# Side-chain replacements in a nanobody against a copper chaperone

Target, a copper chaperone from Xanthomonadaceae (possibly one domain of it): MQLEFTIHAGTTRPDLAAVEGALLEFDPSALIDTDAASGNLRIWANASELELSLLLAKAGYPVPVSRIERMPSVCCGGCSG

Starting nanobody (VHH): QVQLQESGGGLVQAGGSLRLSCAASGIEIKYGIMAWYRQTPGKQRERIAIINMEGNTTYVDSVKGRFTISRDDAKNTMYLQMNSLIPEDTAVYYCNLEGLEGLRYLDFWGRGTQVTVSS

Predicted structure:
């Protein structure tokens, strides 16, 4: 089930290609985007916050789970059986 | 320190079955993503199955329906049940654990176990 996450970036900018690569190895349907206004990452993936923290660290952009916000679902994917 | 130890490999007739085990020590698999890879001489190592922290699994097409990855977090062990084996499954099989220590990415590999499927 694919979920939407916001990664609250600090001053360090990620290598988006590396993040995308790690995500696609884990979930081939994953998507990543940058919010131009805030600089935060947006990620759509079938993953938990802990798994995202692991994948981001793999890509050289370590982020604690506390900076990973699961976005509210608009009833797509797994919001109902 | 951290060690992954595969077992269960060997020689088997086509159509047969094997169960591989990957026992971890020095780290808890509960908080990691685990996978099985295989490699034949002259080819790149191929990931054939992955199991996430929640137990959700993904397989490559060549093994789907024949192989089953599983984990027993209480025994700190991952398994690969291989059924309906064919000679093309002959390879060295490696177990892989990806985890975190704090924010540090960790990537551990077993030494591999040989599986040989005779026709």
């Amino acid at each position: 089930m694919q979920l939407e996450f916001t990664i609250h970036a600090g001053t360090t900018r990620p290598d988006l290609a590396a993040v995308e690569g790690a995500l696609l190895e884990f979930d081939p349907s994953a998507l990543i985007d940058t919010d131009a206004a805030s600089g935060n990452l947006r990620i759509w993936a079938n993953a938990s916050e802990l798994e995202l923290s692991l994948l981001l660290a793999k890509a050289g952009y370590p982020v604690p789970v506390s900076r990973i916000e699961r976005m509210p679902s608009v009833c797509c994917g797994g919001c109902s059986g | 320190q951290v060690q992954l130890q595969e077992s269960g490999g060997g020689l088997v007739q086509a159509g047969g079955s094997l169960r591989l085990s990957c026992a971890a020590s020095g780290i808890e698999i509960k908080y990691g993503i685990m996978a099985w890879y295989r490699q034949t001489p002259g080819k790149q190592r191929e990931r054939i199955a992955i199991i996430n922290m929640e137990g959700n699994t993904t397989y490559v097409d060549s093994v789907k329906g024949r192989f089953t990855i599983s984990r027993d977090d209480a025994k700190n062990t991952m398994y690969l049940q291989m059924n309906s084996l064919i000679p093309e499954d002959t390879a060295v099989y490696y177990c892989n654990l990806e985890g975190l220590e704090g924010l540090r990415y960790l990537d551990f590999w077993g030494r591999g176990t040989q599986v040989t499927v005779s026709s």

The target's site includes helical Glu25 and Phe26, a helical stretch from Leu50 to Lys58, and loop residues Asn46, Ser48 and Pro62 to Pro64. Numbering is sequential along each chain, rather than by an antibody scheme.

Every structure and outcome here comes from a predictive model, without experimental confirmation. Each variant alters the working design, the best nanobody so far, and is compared with it. Replaced residues always belong to the nanobody.

## Histidine in place of Ile33, isoleucine in place of Leu103

Ile33 in CDR1 rests against target Phe26, Glu51 and Leu54, and Leu103 in CDR3 against target Pro62 and Pro64. What follows from replacing both?

Prediction: The variant ranks far lower, with no reliable bound structure. Histidine's polarity or isoleucine's different branching might spoil the fit, but their effects cannot be separated.

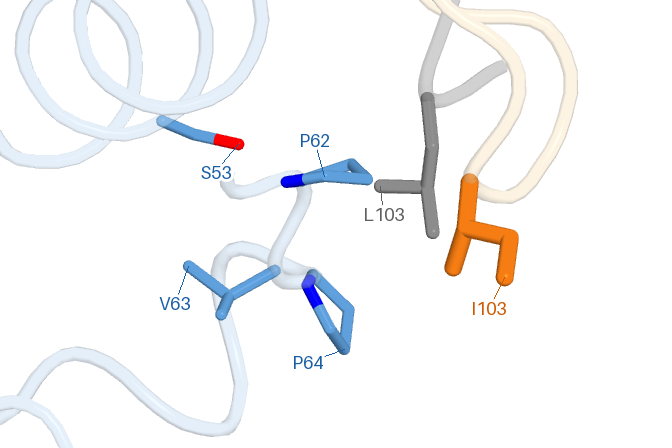
Isoleucine (new, orange) in place of Leu103 (old, gray), with target Ser53 and Pro62 to Pro64 (blue). In every panel, a dashed line is a polar contact in that particular model; the text goes by what most predictions agree on, which may be fewer bonds.

## Serine in place of Gly99, lysine in place of Tyr105

In CDR3, Gly99 grazes target Leu54, while Tyr105 lies against target Leu54, Ala57 and Lys58. How do serine and lysine fare?

Prediction: This is a much poorer predicted binder, and its placement is uncertain. Lysine may be repelled by target Lys58, or serine may restrict the loop.

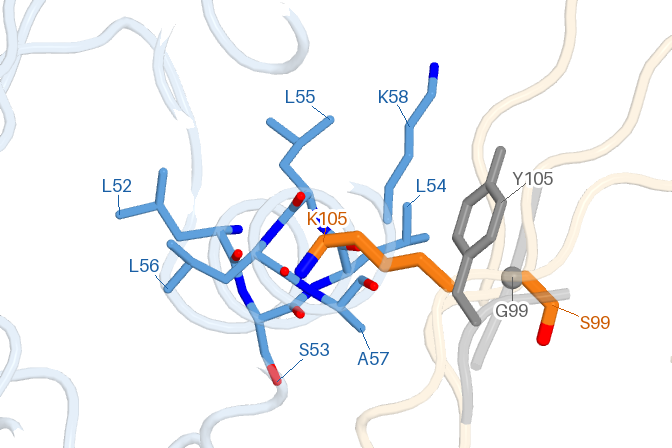
Serine at 99 and lysine at 105, overlaid on the earlier pose, with target Leu54, Ala57 and Lys58.

## Asparagine in place of Leu103

Leu103 covers target Pro62 and Pro64. What does a polar side chain of similar size do?

Prediction: It ranks lower. Asparagine only brushes target Ala57 and Pro62 to Pro64, suggesting that this nonpolar patch prefers a hydrocarbon partner.

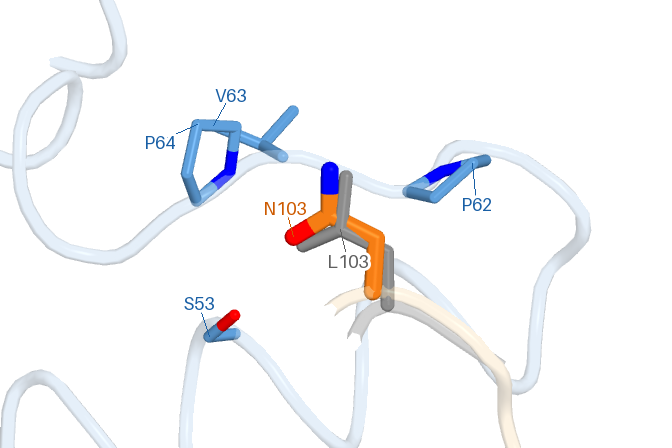
Asparagine in place of Leu103, near target Pro62, Val63 and Pro64.

## Threonine in place of Glu54

Glu54 in CDR2 sits near target Glu51, another negative charge. Does a neutral residue make a difference?

Prediction: The ranking is about level, and Glu54 stays. Threonine makes only slight contact with target Glu51; the repulsion it removes apparently costs little.

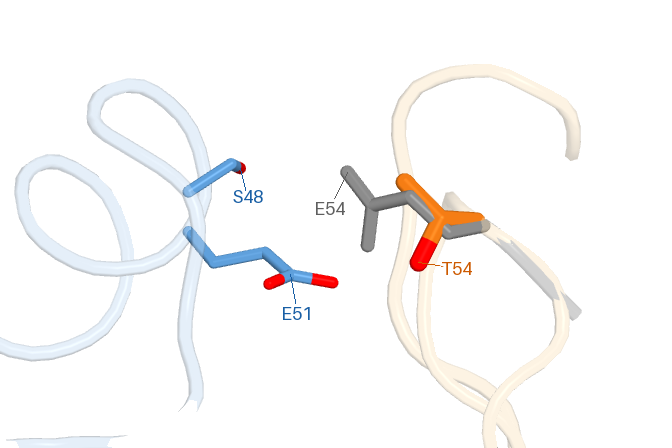
Threonine in place of Glu54, with target Ser48 and Glu51.

## Phenylalanine in place of Glu98

Glu98 in CDR3 forms a salt bridge with target Lys58. What happens with an aromatic ring here?

Prediction: The variant is predicted to bind far worse, and no dependable pose emerges. Phenylalanine cannot pair with lysine's charge, which probably removes an anchor.

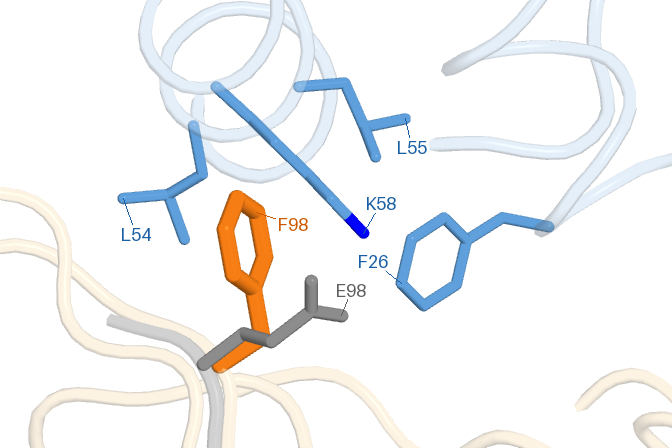
Phenylalanine in place of Glu98, with target Phe26, Leu54 and Lys58.

## Arginine in place of Asn56

Asn56 in CDR2 has no consistent contact with the target. What does a longer, positive side chain bring?

Prediction: It gives a better predicted binder, which becomes the working design. Arg56 lies against target Asn46 and hydrogen bonds to it, so extra reach is the likely benefit.

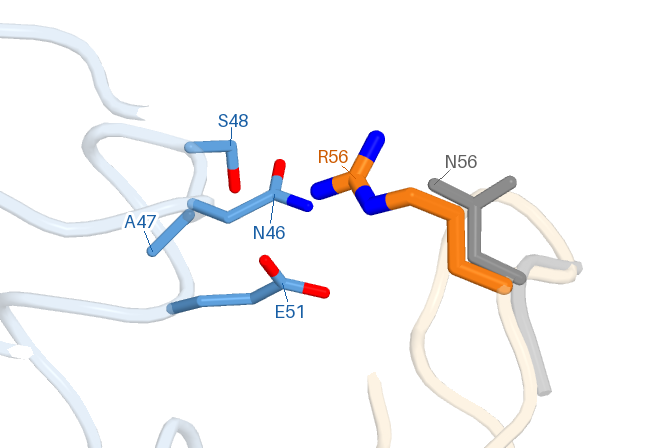
Arginine in place of Asn56, with target Asn46, Ser48 and Glu51.

## Glycine in place of Leu103, phenylalanine in place of Tyr105

Leu103 now spans target Pro62 to Pro64, and Tyr105 meets target Leu54, Ala57 and Lys58. What comes of trimming both?

Prediction: The pair ranks far lower. Phenylalanine keeps tyrosine's partners, but glycine scarcely reaches target Ala57 and Pro62. Nanobody framework residue Arg47 loses its hydrogen bond to target Glu25's backbone, and Arg56 no longer rests on target Asn46. Lost leucine packing is a plausible cause, though tyrosine's hydroxyl may also matter.

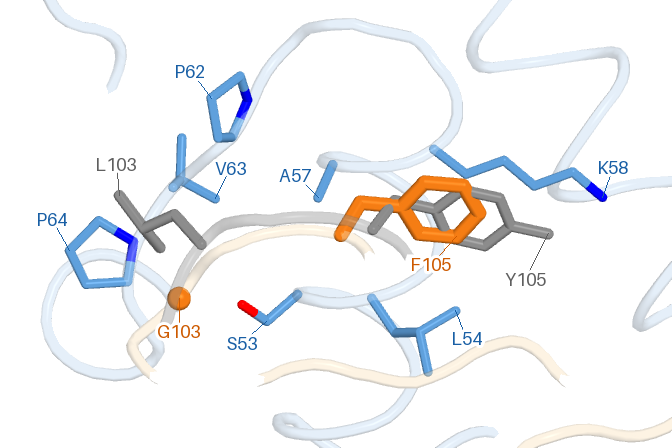
Glycine at 103 and phenylalanine at 105, with target Leu54, Lys58, Pro62 and Pro64.

## Tryptophan in place of Ile50, glutamine in place of Leu103

Ile50 in CDR2 skims target Phe26, and Leu103 covers target Pro62 to Pro64. How does this combination compare?

Prediction: Predicted binding is worse. Tryptophan only grazes target Glu25 and Phe26, while glutamine retains leucine's partners. The contacts do not explain the decline, although glutamine's polarity could contribute.

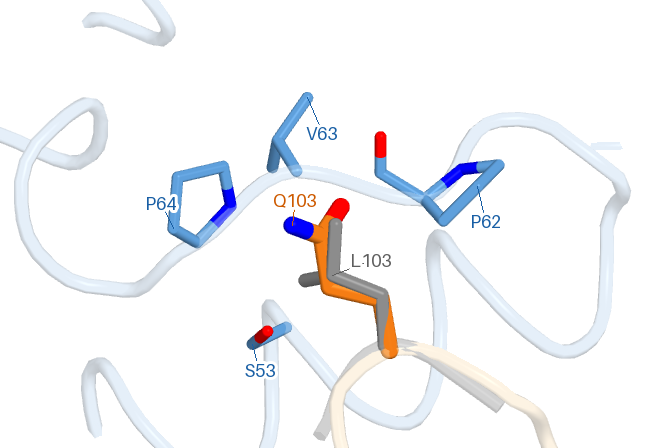
Glutamine in place of Leu103, with target Pro62, Val63 and Pro64.

## Leucine in place of Tyr31, valine in place of Asn52

Tyr31 in CDR1 brushes target Leu50. Asn52 in CDR2 contacts target Phe26 and hydrogen bonds to target Glu51. What do two aliphatic residues do?

Prediction: They make a poorer predicted binder. Leucine has no lasting contact, and valine touches both of asparagine's partners without the hydrogen bond. Nanobody Glu54 also comes near target Glu51's like charge. Either replacement could be responsible.

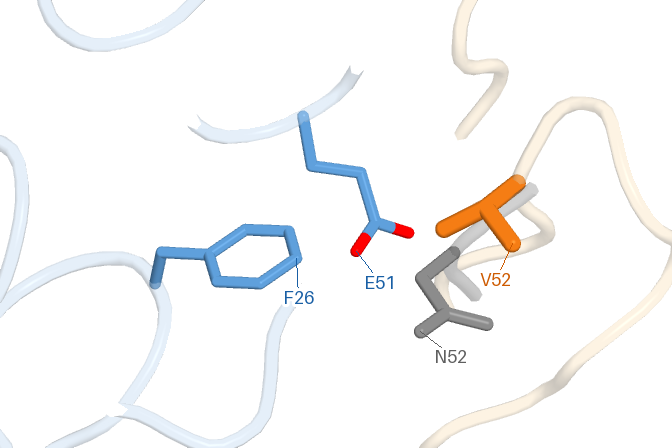
Valine in place of Asn52, with target Phe26 and Glu51.

## Threonine in place of Tyr105

Tyr105 lies across target Leu54, Ala57 and Lys58. How does a smaller hydroxyl-bearing residue perform?

Prediction: It ranks far lower and yields no trustworthy complex. Threonine is probably too short to cover this helical surface.

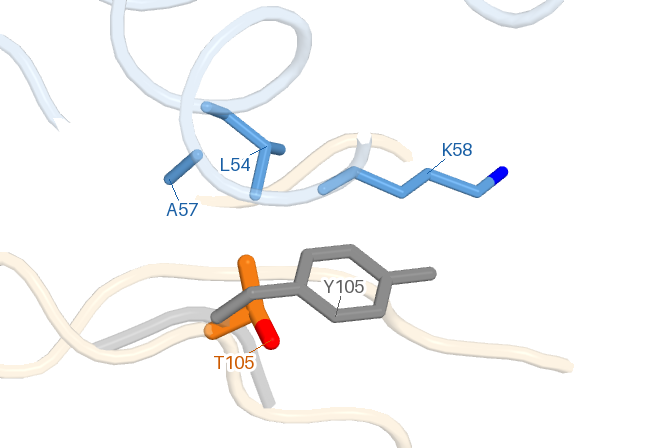
Threonine in place of Tyr105, with target Leu54, Ala57 and Lys58.

## Serine in place of Asn52

Asn52 touches target Phe26 and Glu51, hydrogen bonding to the latter. What does a smaller polar residue change?

Prediction: The variant is predicted to bind better and becomes the working design. Serine keeps the target Phe26 contact but loses the hydrogen bond, while nanobody Ile33 gains target Leu55. The smaller side chain may let the surfaces settle together.

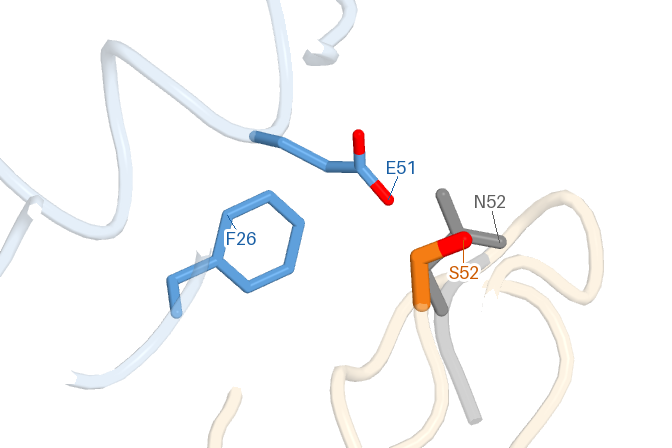
Serine in place of Asn52, with target Phe26 and Glu51.

## Threonine in place of Glu28

Glu28 in CDR1 makes no regular contact with the target. Does its charge matter?

Prediction: The rank is essentially unchanged, and Glu28 remains. Threonine finds no partner either, as expected outside the interface.

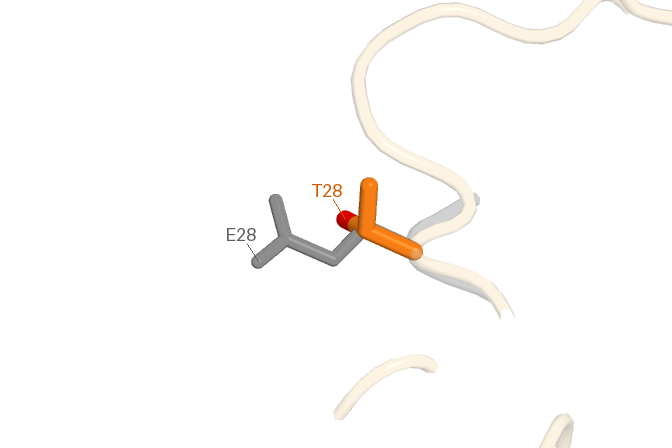
Threonine in place of Glu28, with no target residue near enough to draw.

## Leucine in place of Glu98

Glu98 rests against target Lys58 and pairs with its charge. How does leucine compare?

Prediction: A much poorer predicted binder results. Leucine contacts target Leu54 and Lys58, but the salt bridge disappears, as does nanobody Arg47's hydrogen bond to target Glu25. Nonpolar contact seems unable to substitute for the charge pair.

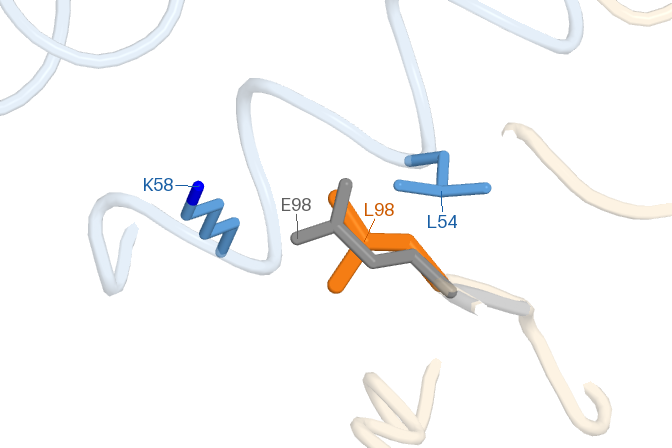
Leucine in place of Glu98, with target Leu54 and Lys58.

## Glutamine in place of Tyr105

Tyr105 covers target Leu54, Ala57 and Lys58. What happens with a long, flexible amide?

Prediction: The variant ranks far lower. Glutamine reaches target Ala57 and Lys58 but misses Leu54, suggesting that the ring's broad face matters.

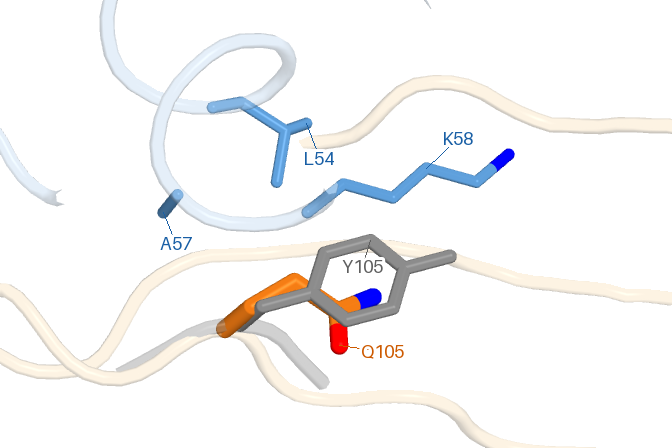
Glutamine in place of Tyr105, with target Leu54, Ala57 and Lys58.

## Lysine in place of Glu54

Glu54 now lightly touches target Ser48 and Glu51. What does reversing its charge do?

Prediction: Predicted binding is much the same, so Glu54 is kept. Lysine merely grazes target Glu51, while nanobody Arg56 gains a hydrogen bond to target Phe26's backbone. Charge at 54 appears unimportant.

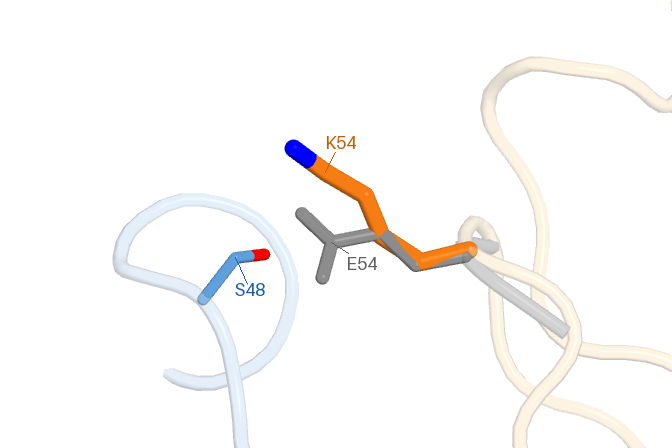
Lysine in place of Glu54, with target Ser48.

## Aspartate in place of Thr58, aspartate in place of Gly102

Thr58 in CDR2 hydrogen bonds to target Phe26's backbone and touches target Pro28. Gly102 in CDR3 has no stable contact. How do two added acids fare?

Prediction: The variant ranks higher, and both replacements enter the working design. Neither aspartate contacts the target consistently. Nanobody Ser52 gains a hydrogen bond to target Glu51, Arg56 one to target Phe26's backbone, and Met53 reaches target Leu54. Meanwhile, nanobody Ile33, Arg47 and Ile50 lose packing against target Leu55, Glu25 and Phe26, respectively. The benefit is probably indirect and cannot be assigned to either aspartate.

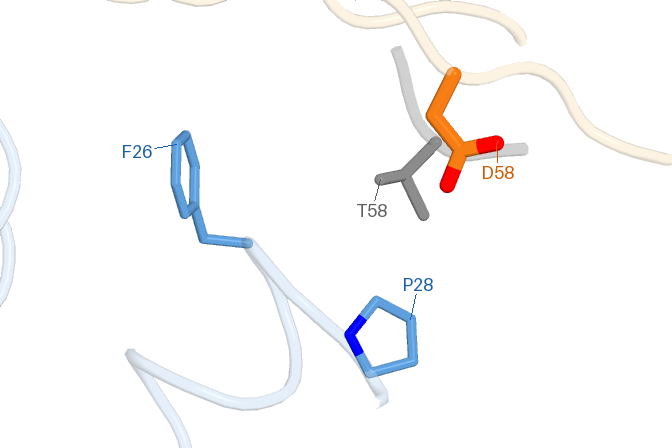
Aspartate in place of Thr58, with target Phe26 and Pro28.

## Serine in place of Arg56, tyrosine in place of Leu103

Arg56 lies against target Phe26 and hydrogen bonds to its backbone, while Leu103 meets target Pro64. What follows from shrinking one and enlarging the other?

Prediction: The variant is predicted to bind worse. Serine has no steady partner, whereas tyrosine contacts target Val63 and Pro64. Losing arginine's reach may explain this, but tyrosine could share responsibility.

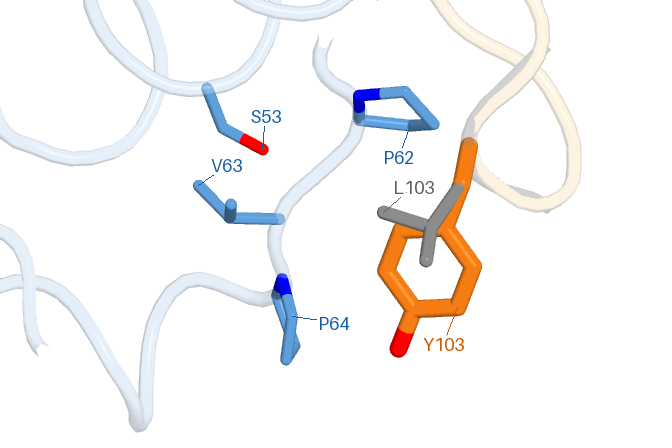
Tyrosine in place of Leu103, with target Pro62, Val63 and Pro64.

## Histidine in place of Ser52, valine in place of Glu98

Ser52 touches target Phe26 and hydrogen bonds to target Glu51; Glu98 pairs with target Lys58. How do histidine and valine compare?

Prediction: Together they rank lower. Histidine keeps serine's interactions and adds packing on target Glu51, while valine trades the salt bridge for target Phe26 and Leu54. Nanobody Arg56 shifts from target Phe26 to Asn46's backbone, and Ile50 and Leu103 gain target Phe26 and Pro62, respectively. The missing salt bridge is a likely contributor, though not isolated here.

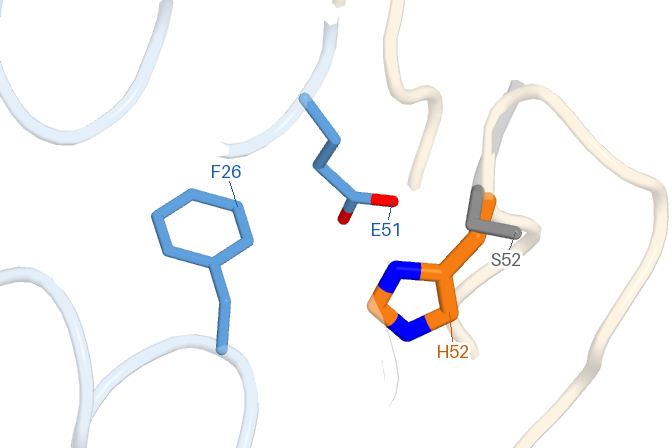
Histidine in place of Ser52, with target Phe26 and Glu51.

## Tyrosine in place of Ile33

Ile33 sits against target Phe26 and Leu54. What does a larger, aromatic residue do?

Prediction: It is a far poorer predicted binder, with no convincing docked arrangement. A ring may not fit here, which would also agree with the earlier histidine variant.

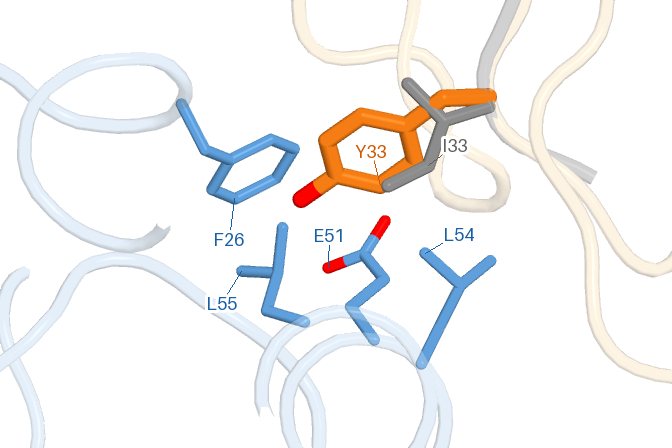
Tyrosine in place of Ile33, overlaid on the earlier pose, with target Phe26, Glu51, Leu54 and Leu55.

## The final design and the target's preferences

The best design carries serine in place of Asn52, arginine in place of Asn56, and aspartate in place of both Thr58 and Gly102. It ranks far higher than the starting nanobody, with a confidently predicted interface.

Final sequence: QVQLQESGGGLVQAGGSLRLSCAASGIEIKYGIMAWYRQTPGKQRERIAIISMEGRTDYVDSVKGRFTISRDDAKNTMYLQMNSLIPEDTAVYYCNLEGLEDLRYLDFWGRGTQVTVSS

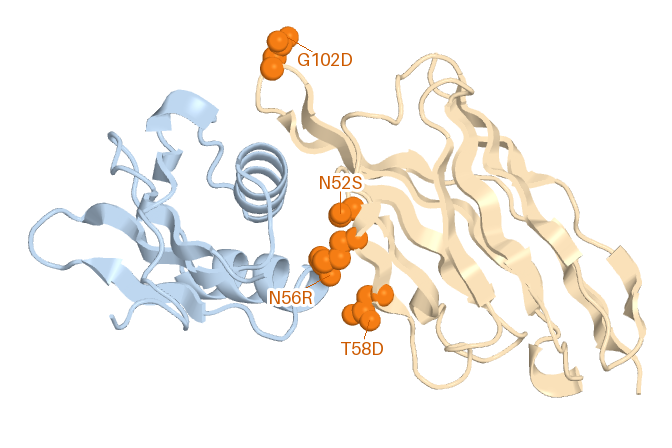
The final complex, with the target pale blue, the nanobody pale orange and side chains that differ from the start as orange spheres.

In CDR3, the predictions favor glutamate at 98 opposite target Lys58, tyrosine's broad ring at 105 across target Leu54, Ala57 and Lys58, and nonpolar leucine at 103 beside the target's prolines.

Around target Phe26, they favor aliphatic isoleucine at 33, a small serine at 52 and a long arginine at 56. The aspartates at 58 and 102 are supported only as a pair. Nanobody Arg47, Met53 and Leu100 also carry the modelled interface, meeting target Glu25, Leu50 and Glu51, and Ser53 and Leu54, respectively, but are never varied.

Nanobody positions 28 and 54 appear tolerant. The predictions argue against a bulky ring at 33, nonpolar residues at 98, a small polar residue at 103, and giving up the ring at 105.